Engineer: The target is a Streptomyces tetracyclin repressor-like C-terminal domain-containing protein, possibly just one domain of it: MVTYGRDEVSRGTVFLVGVLTAHIIGQQDGGGADRLDPLSDLIPAVIRKLPSFELADPAQVPMVTGVLMAAAMGMNTVAWRDQFGTIPPKEALAHNFVLWLLADLFDSLVEQPSATDLLMRETFNSMTAEPG

The starting design is a nanobody, numbered sequentially along its chain: EVQLAESGGGLVEPGGSLRLSCAASGRHFSKYTMGWGRQAPGKQRELVATISGTGRTKYVDSVKGRFTISRDNAKNTVYLQMNSLKPEDTAVYYCNAGLFEYMGPAPESWGQGTQVTVSS

Predicted complex (target, then binder):
């Protein structure tokens, strides 16, 4: 069992944003012309919805967008975000809203909603399954 | 961006029925959660029914059993069948579209509305 600090929890959220974005994109593989595009459909929909959360600070949109773009390009989102230092609390909160928007979106695309189970499994794996 | 055009409103007596239609334009209609909201005079707009891209429906308690939401993905159209109408159903009815099923629509994702008036 590892102990997590505030920055490690925030980096965990950034990791899960990456995971869930990749699963949404994978859900679209083979969709042809009806495929949701990460850059023109997915990211704009998330960013457009963020103002609906009272506590979402619009100043955090550039970094949230950067993490989503890194995810869409298949990059390690935590490694990408680490280039800019520790995650400030207002940014961490924005990533949490993004994470739950992505979970909603993922479940809206499938007959059997499963995003919460995916998030819990990935959180468990990041906390406990260090050897592989 | 999805453009939405509502139709089918009108004047109806209590107990009557109306069917609202919402034509959507834009890509990916089958991926969108579609919904109907209404705004009565002096009240805030409320979401009354939603239907996900995979067909899951949700209703507020005040319309359960009386209203049915449905969609036709081939026609990019969503419908609201309103039965057993009551004067308190009087409102402007708005269509909405969004990729999110549970978090609700973005503020700018509503149509222009169609008036439903229930009076004797």
């Amino acid at each position: 069992m590892v102990t997590y600090g505030r920055d490690e929890v925030s980096r965990g959220t950034v990791f899960l944003v990456g995971v869930l974005t990749a699963h949404i994109i994978g859900q679209q593989d083979g969709g042809g012309a009806d495929r949701l595009d990460p850059l023109s459909d997915l990211i704009p929909a998330v960013i457009r919805k963020l103002p609906s959360f009272e506590l979402a600070d619009p100043a955090q949109v550039p970094m949230v967008t950067g993490v989503l773009m890194a995810a869409a390009m298949g990059m390690n989102t935590v490694a990408w975000r680490d280039q800019f230092g520790t995650i400030p609390p207002k940014e961490a909160l924005a990533h949490n809203f993004v994470l739950w928007l992505l979970a909603d979106l993922f479940d809206s695309l499938v007959e059997q909603p499963s995003a919460t189970d995916l998030l819990m499994r990935e959180t468990f794996n990041s906390m406990t399954a260090e050897p592989g | 961006e999805v453009q939405l055009a509502e139709s089918g409103g009108g004047l109806v007596e209590p107990g009557g029925s109306l069917r609202l239609s919402c034509a959507a334009s834009g890509r990916h209609f089958s991926k969108y959660t579609m919904g109907w909201g209404r705004q009565a005079p002096g009240k805030q707009r409320e979401l009354v029914a939603t239907i996900s891209g995979t067909g899951r429906t949700k209703y507020v308690d005040s319309v359960k059993g009386r209203f049915t939401i449905s969609r036709d993905n081939a026609k990019n159209t969503v419908y609201l069948q309103m039965n057993s109408l009551k004067p308190e159903d009087t409102a402007v009815y708005y269509c909405n579209a969004g990729l999110f099923e549970y978090m609700g629509p973005a503020p700018e994702s509503w149509g222009q509305g169609t008036q439903v008036t229930v009076s004797s």

How does it sit?

Analyst: Every structure and outcome here is computed, and none is measured. CDR3 lies against the target's helices, with binder F100 among target A45, V46, K49, L101, D104 and L105, and the backbone of binder residues 101 to 103 hydrogen bonding to target D104. CDR1 meets the target loop around D34, and CDR2 reaches target V110 and E111.

Engineer: What does Y102->F/A106->S do in CDR3?

Analyst: It gives a much poorer predicted binder than the start. Binder Y102 rests on target D104. Without the hydroxyl, the ring lies against target F53 and W100 instead, though its backbone still bonds to D104. Position 106 hardly reaches the target either way. Binder K31 and R56 lose hydrogen bonds to target Q28 and D107, and binder E101 nears the like charge of target D104, so an unfavorable shift of the whole interface may be responsible.

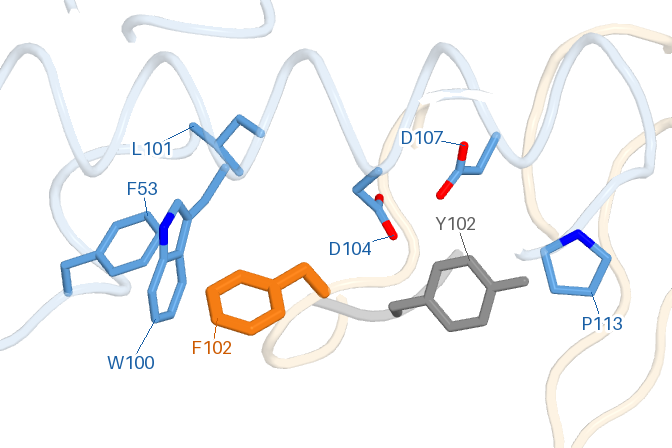
Y102->F, with the old side chain in gray, the new one in orange, and target residues including F53, W100 and D104 in blue. Throughout, dashed lines are the polar contacts of just the one model drawn; the description keeps to bonds found in a majority of the models.

Engineer: And Y102->N/A106->L, at the same positions?

Analyst: This is also a poorer predicted binder than the start. Binder N102 trades the ring's packing on target D104 for a hydrogen bond, and the L106 backbone bonds to target K49. The same K31 and R56 bonds disappear and the same charges approach, which may outweigh those gains.

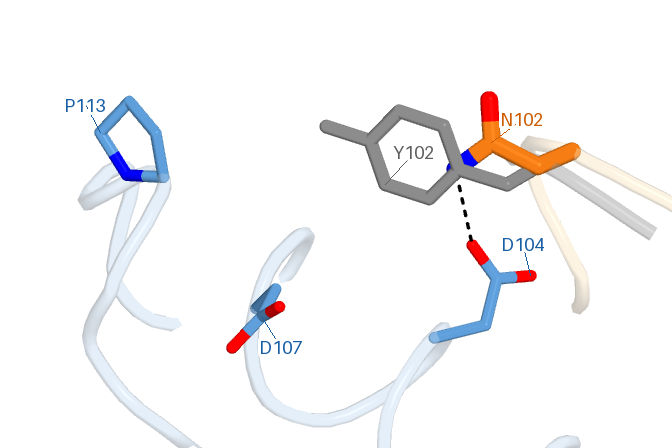
Y102->N, with target D104, D107 and P113.

Engineer: What about K31->Q/E101->N, in CDR1 and CDR3?

Analyst: The result is a far poorer predicted binder than the start, with no reliable placement on the target. Binder K31 ordinarily bonds to target Q28 and lies against D34, L36 and L109, while binder E101 touches target D104 and S108. Losing a positive charge beside an aspartate could hurt, but the two substitutions cannot be separated.

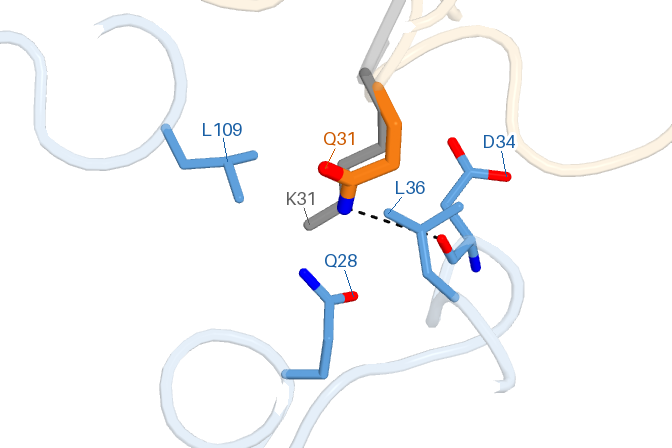
K31->Q, with target Q28, D34, L36 and L109.

Engineer: How does F100->Y/Y102->I fare in CDR3?

Analyst: Against the start it is a much poorer predicted binder, and its position is uncertain. Binder F100 occupies a largely hydrophobic pocket, where an added hydroxyl may find neither room nor a partner. Isoleucine also removes the binder ring that lies on target D104.

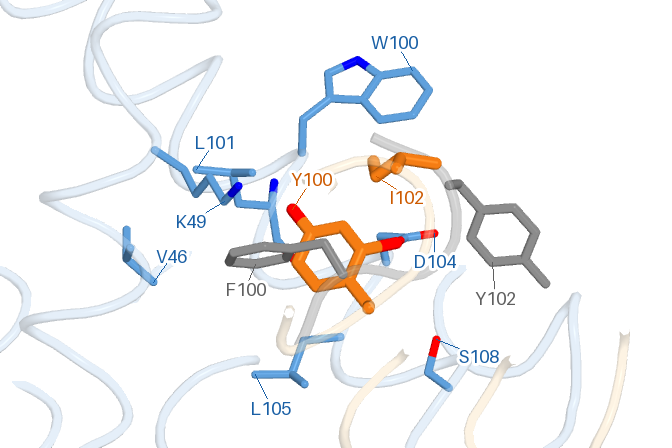
F100->Y/Y102->I, with target V46, K49, L101, D104 and L105.

Engineer: Suppose the step is F100->H/G104->E.

Analyst: That makes a far poorer predicted binder than the start, without a dependable pose. Histidine is smaller and more polar than phenylalanine, so it probably suits the pocket less well. Binder G104 bonds to target K49 through its backbone, and adding a side chain might disturb that part of the loop.

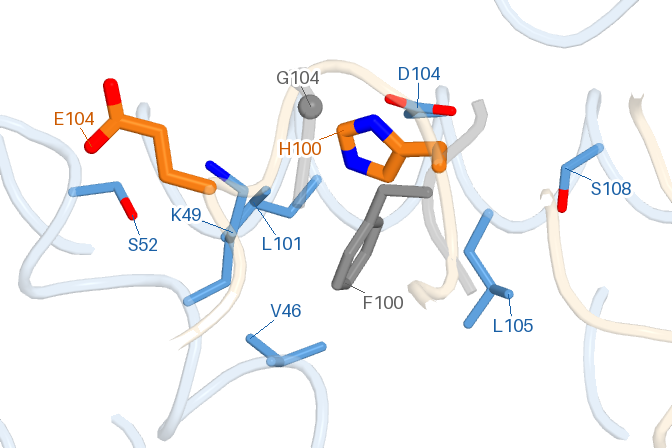
F100->H/G104->E laid onto the earlier design's pose, with target V46, K49, S52 and L101.

Engineer: And F100->Y/M103->V?

Analyst: Again the start gives way to no rival: this is a much poorer predicted binder, with no clear docking position. Besides the pocket hydroxyl, it shortens binder M103, which reaches target F53, W100, L101 and D104. Branched valine may fall short of that surface.

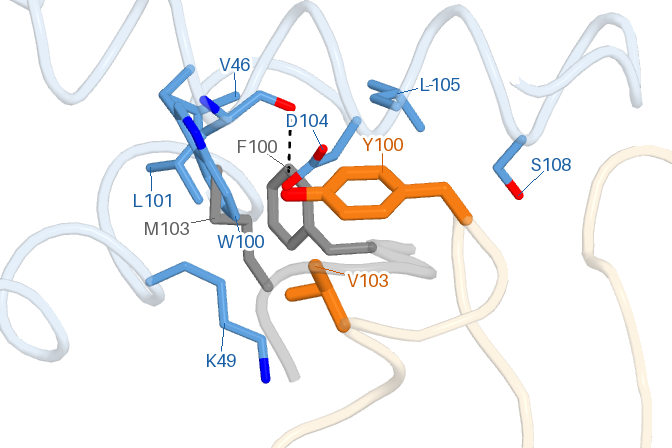
F100->Y/M103->V, with target V46, K49, W100, L101 and D104.

Engineer: What happens with L99->W/E101->S in CDR3?

Analyst: The variant is a poorer predicted binder than the start. Binder L99 touches target L36 and L105, and its backbone bonds to S108. Tryptophan keeps L36 and reaches D41 and A45, but gives up L105 and S108. Binder S101 adds a bond to target D104 and also leaves S108. Loosening this helix contact may cost more than the new contacts supply.

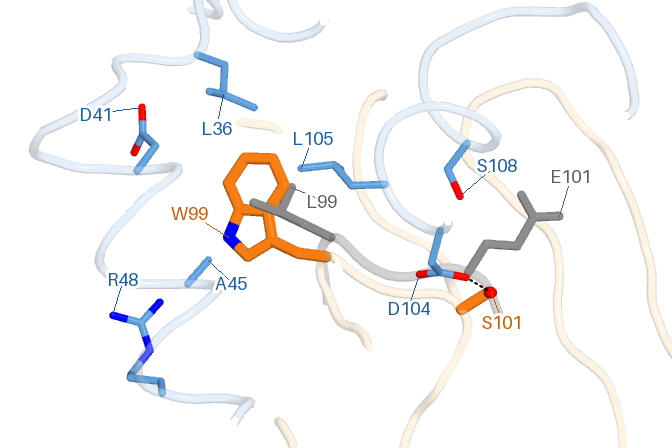
L99->W/E101->S, with target L36, D41, A45, D104, L105 and S108.

Engineer: What about L99->W/P107->H, also in CDR3?

Analyst: This is a better predicted binder than the start and becomes the best design so far. Binder W99 now spans target L36, D41, A45 and L105 while keeping the backbone bond to S108. Binder H107 meets target P51 and S52, where proline has no lasting contact. CDR1 adjusts too, gaining backbone bonds with target D34 as binder R27 loses its salt bridge to D41. The broader packing plausibly helps, though neither substitution appears alone, and the previous step shows that tryptophan is no guarantee.

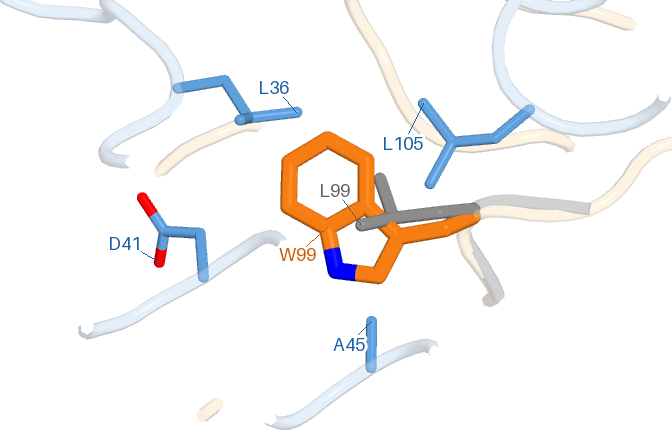
L99->W, with target L36, D41, A45 and L105.

Engineer: With W99 and H107 carried forward, what does E101->H/M103->N do?

Analyst: It yields a far poorer predicted binder than the best design so far, with no trustworthy pose. Both binder positions normally make backbone bonds to target D104. M103 also lies against target K49, F53 and L101, a mostly greasy surface that short, polar asparagine probably fits badly. Histidine's share is unknown.

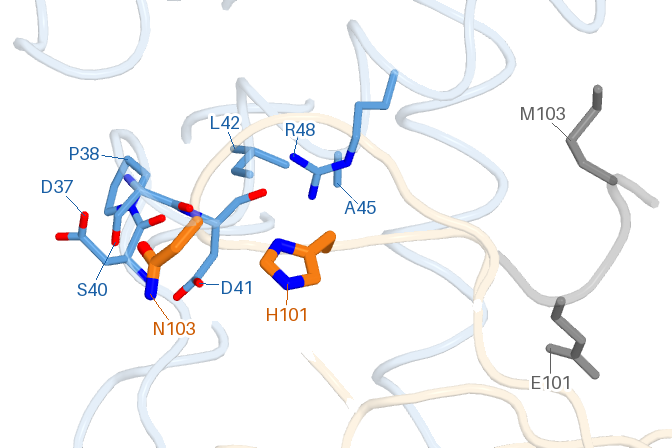
E101->H/M103->N laid onto the earlier design's pose, with target D41, L42, A45 and R48.

Engineer: And S30->N/T54->P, in CDR1 and CDR2?

Analyst: The pair makes a better predicted binder, replacing the best design so far. Binder N30 bonds to target D34 just as serine does. Binder P54 gives up threonine's bond to the target V110 backbone, but keeps touching V110 and E111 and adds L109. Proline may suit that nonpolar patch and stiffen CDR2, although the credit could lie with either substitution.

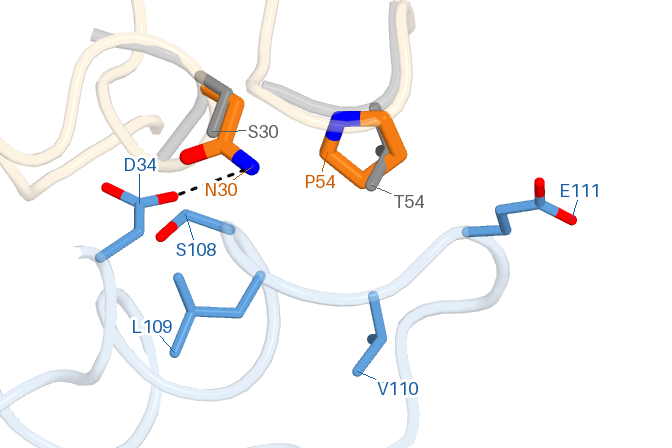
S30->N/T54->P, with target D34, L109, V110 and E111.

Engineer: Keeping N30 and P54 as well, how does E101->N/H107->E compare?

Analyst: It is a much poorer predicted binder than the best design so far. Binder N101 retains its contacts with target D104 and S108, but E107 abandons target P51 and only grazes K49. Binder F100 and Y102 stop packing on target D104, with Y102 moving toward K49 and S52, and binder M103 leaves target F53. This reseating of CDR3 may explain the drop.

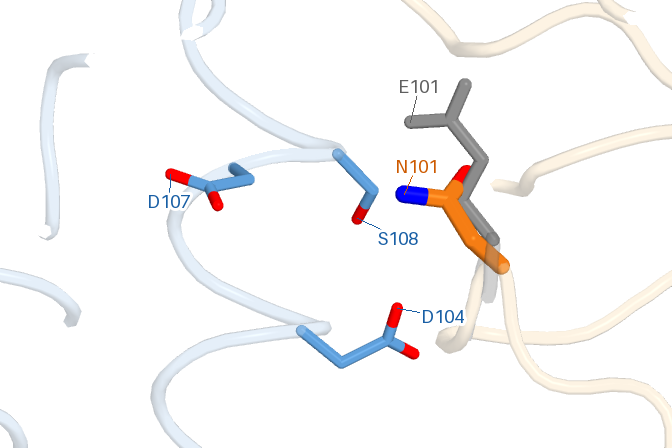
E101->N, with target D104, D107 and S108.

Engineer: What comes of F29->L/A106->M, in CDR1 and CDR3?

Analyst: A poorer predicted binder than the best design so far. Binder residue 29 has no persistent target contact in either form, and residue 106 keeps its backbone bond to target K49. However, binder H28 loses some of its hold on target D34 and its bond to D41, while binder R27 regains the D41 salt bridge. F29 may support CDR1's shape from within.

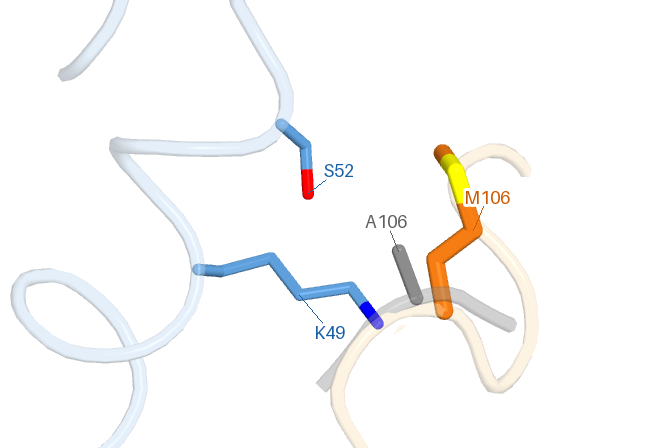
A106->M, with target K49 and S52.

Engineer: How about T33->A/M103->F, in the same two loops?

Analyst: Compared with the best design so far, it is a far poorer predicted binder and cannot be placed with confidence. Binder T33 only brushes target S108, whereas M103 lies on target F53 and L101. Phenylalanine is hydrophobic but rigid, so this spot may need methionine's flexible shape. A structural role for T33 remains possible.

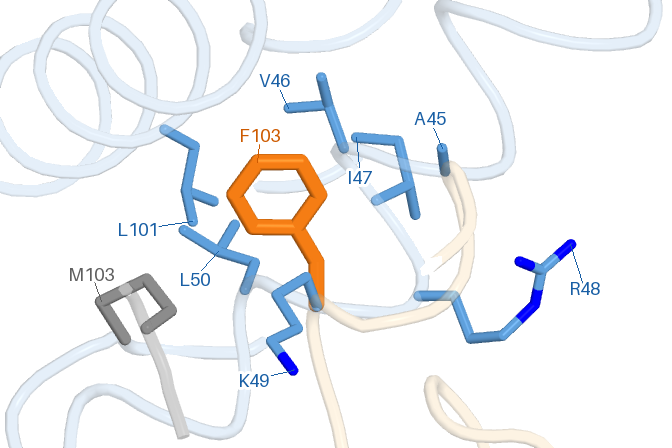
M103->F laid onto the earlier design's pose, with target V46, K49, L50 and L101.

Engineer: And H28->T/K31->I in CDR1?

Analyst: That step produces a much poorer predicted binder than the best design so far, with no convincing pose. Binder H28 bonds with target D41 and D34, and binder K31 forms a salt bridge with D34 while touching L109. Threonine has less reach and isoleucine has no charge, so the grip on this acidic region probably suffers.

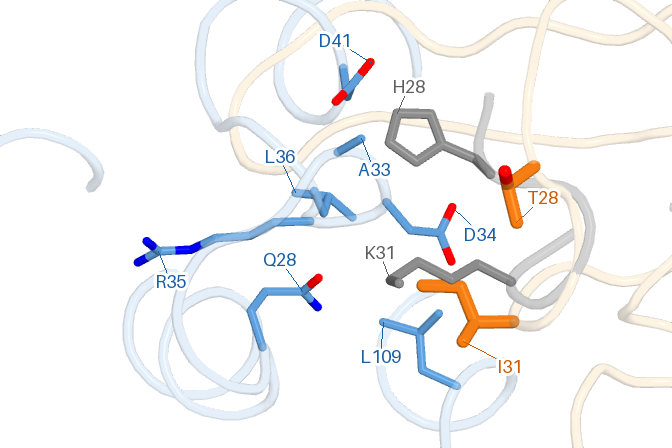
H28->T/K31->I, with target Q28, D34, L36, D41 and L109.

Engineer: What does P105->V/E108->D do in CDR3?

Analyst: It is a poorer predicted binder than the best design so far. Binder residue 105 scarcely meets target K49 before or after, and binder D108 preserves glutamate's salt bridge to that lysine. The contacts do not explain the loss.

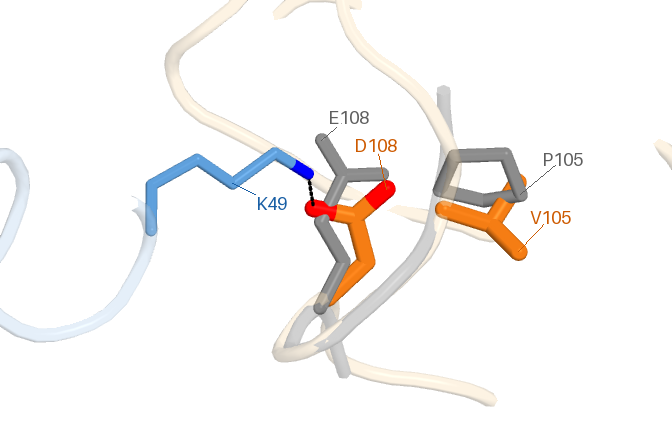
P105->V/E108->D, with target K49.

Engineer: And F100->I/P105->A?

Analyst: This leaves a far poorer predicted binder than the best design so far, with its placement unresolved. Isoleucine is hydrophobic but lacks the flat ring that binder F100 sets among target A45, V46, L101 and L105. Binder P105 makes little contact, though replacing it could loosen the loop.

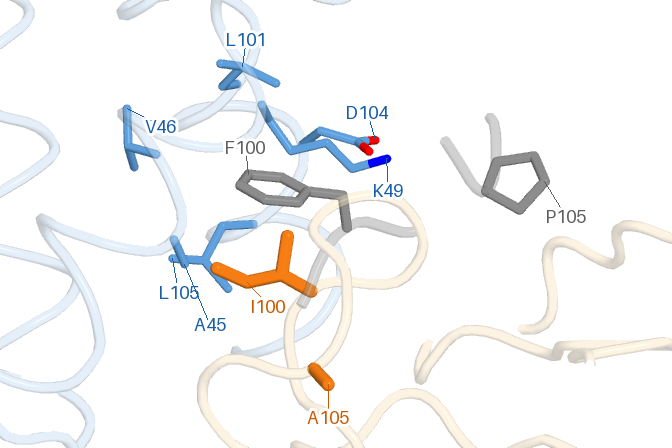
F100->I/P105->A, with target A45, V46, K49, L101, D104 and L105.

Engineer: Which design is best overall?

Analyst: The one carrying S30->N/T54->P/L99->W/P107->H. It is a far better predicted binder than the start, with a confidently modelled interface.

Its sequence is: EVQLAESGGGLVEPGGSLRLSCAASGRHFNKYTMGWGRQAPGKQRELVATISGPGRTKYVDSVKGRFTISRDNAKNTVYLQMNSLKPEDTAVYYCNAGWFEYMGPAHESWGQGTQVTVSS

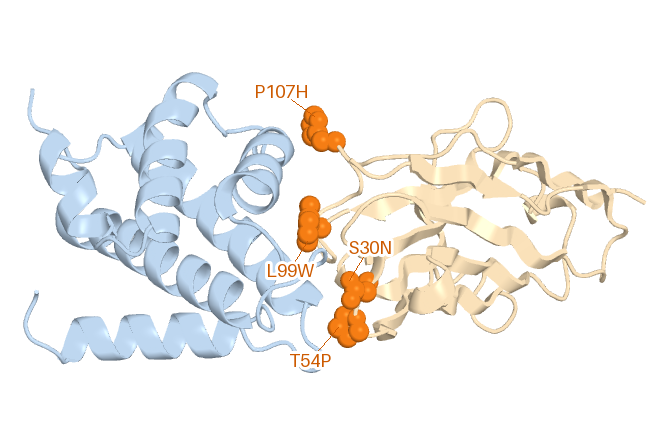
The whole final complex, with the target in pale blue, the binder in pale orange, and side chains that differ from the start as orange spheres.

Engineer: What does this target want from a binder?

Analyst: The predictions favor a CDR3 that covers the hydrophobic helix surface while its backbone bonds to target K49, D104 and S108. On the binder, that means a plain aromatic ring at F100, a flexible nonpolar chain at M103, and broad W99, paired with H107 against target P51. Binder E101 and Y102 lie along target D104, and binder E108 supplies an acid for target K49.

Around target D34 and D41, the predictions favor hydrogen bonding and positive charge, provided by binder H28, N30 and K31. At target L109 to E111, they favor compact binder P54, with R56 bonding to the target backbone.

Every substitution comes paired, so individual preferences remain inferences. Still, the predictions argue against altering the binder's stretch from F100 to M103, removing K31's charge, or assuming that residues with little target contact, such as binder F29 and P105, are free to change.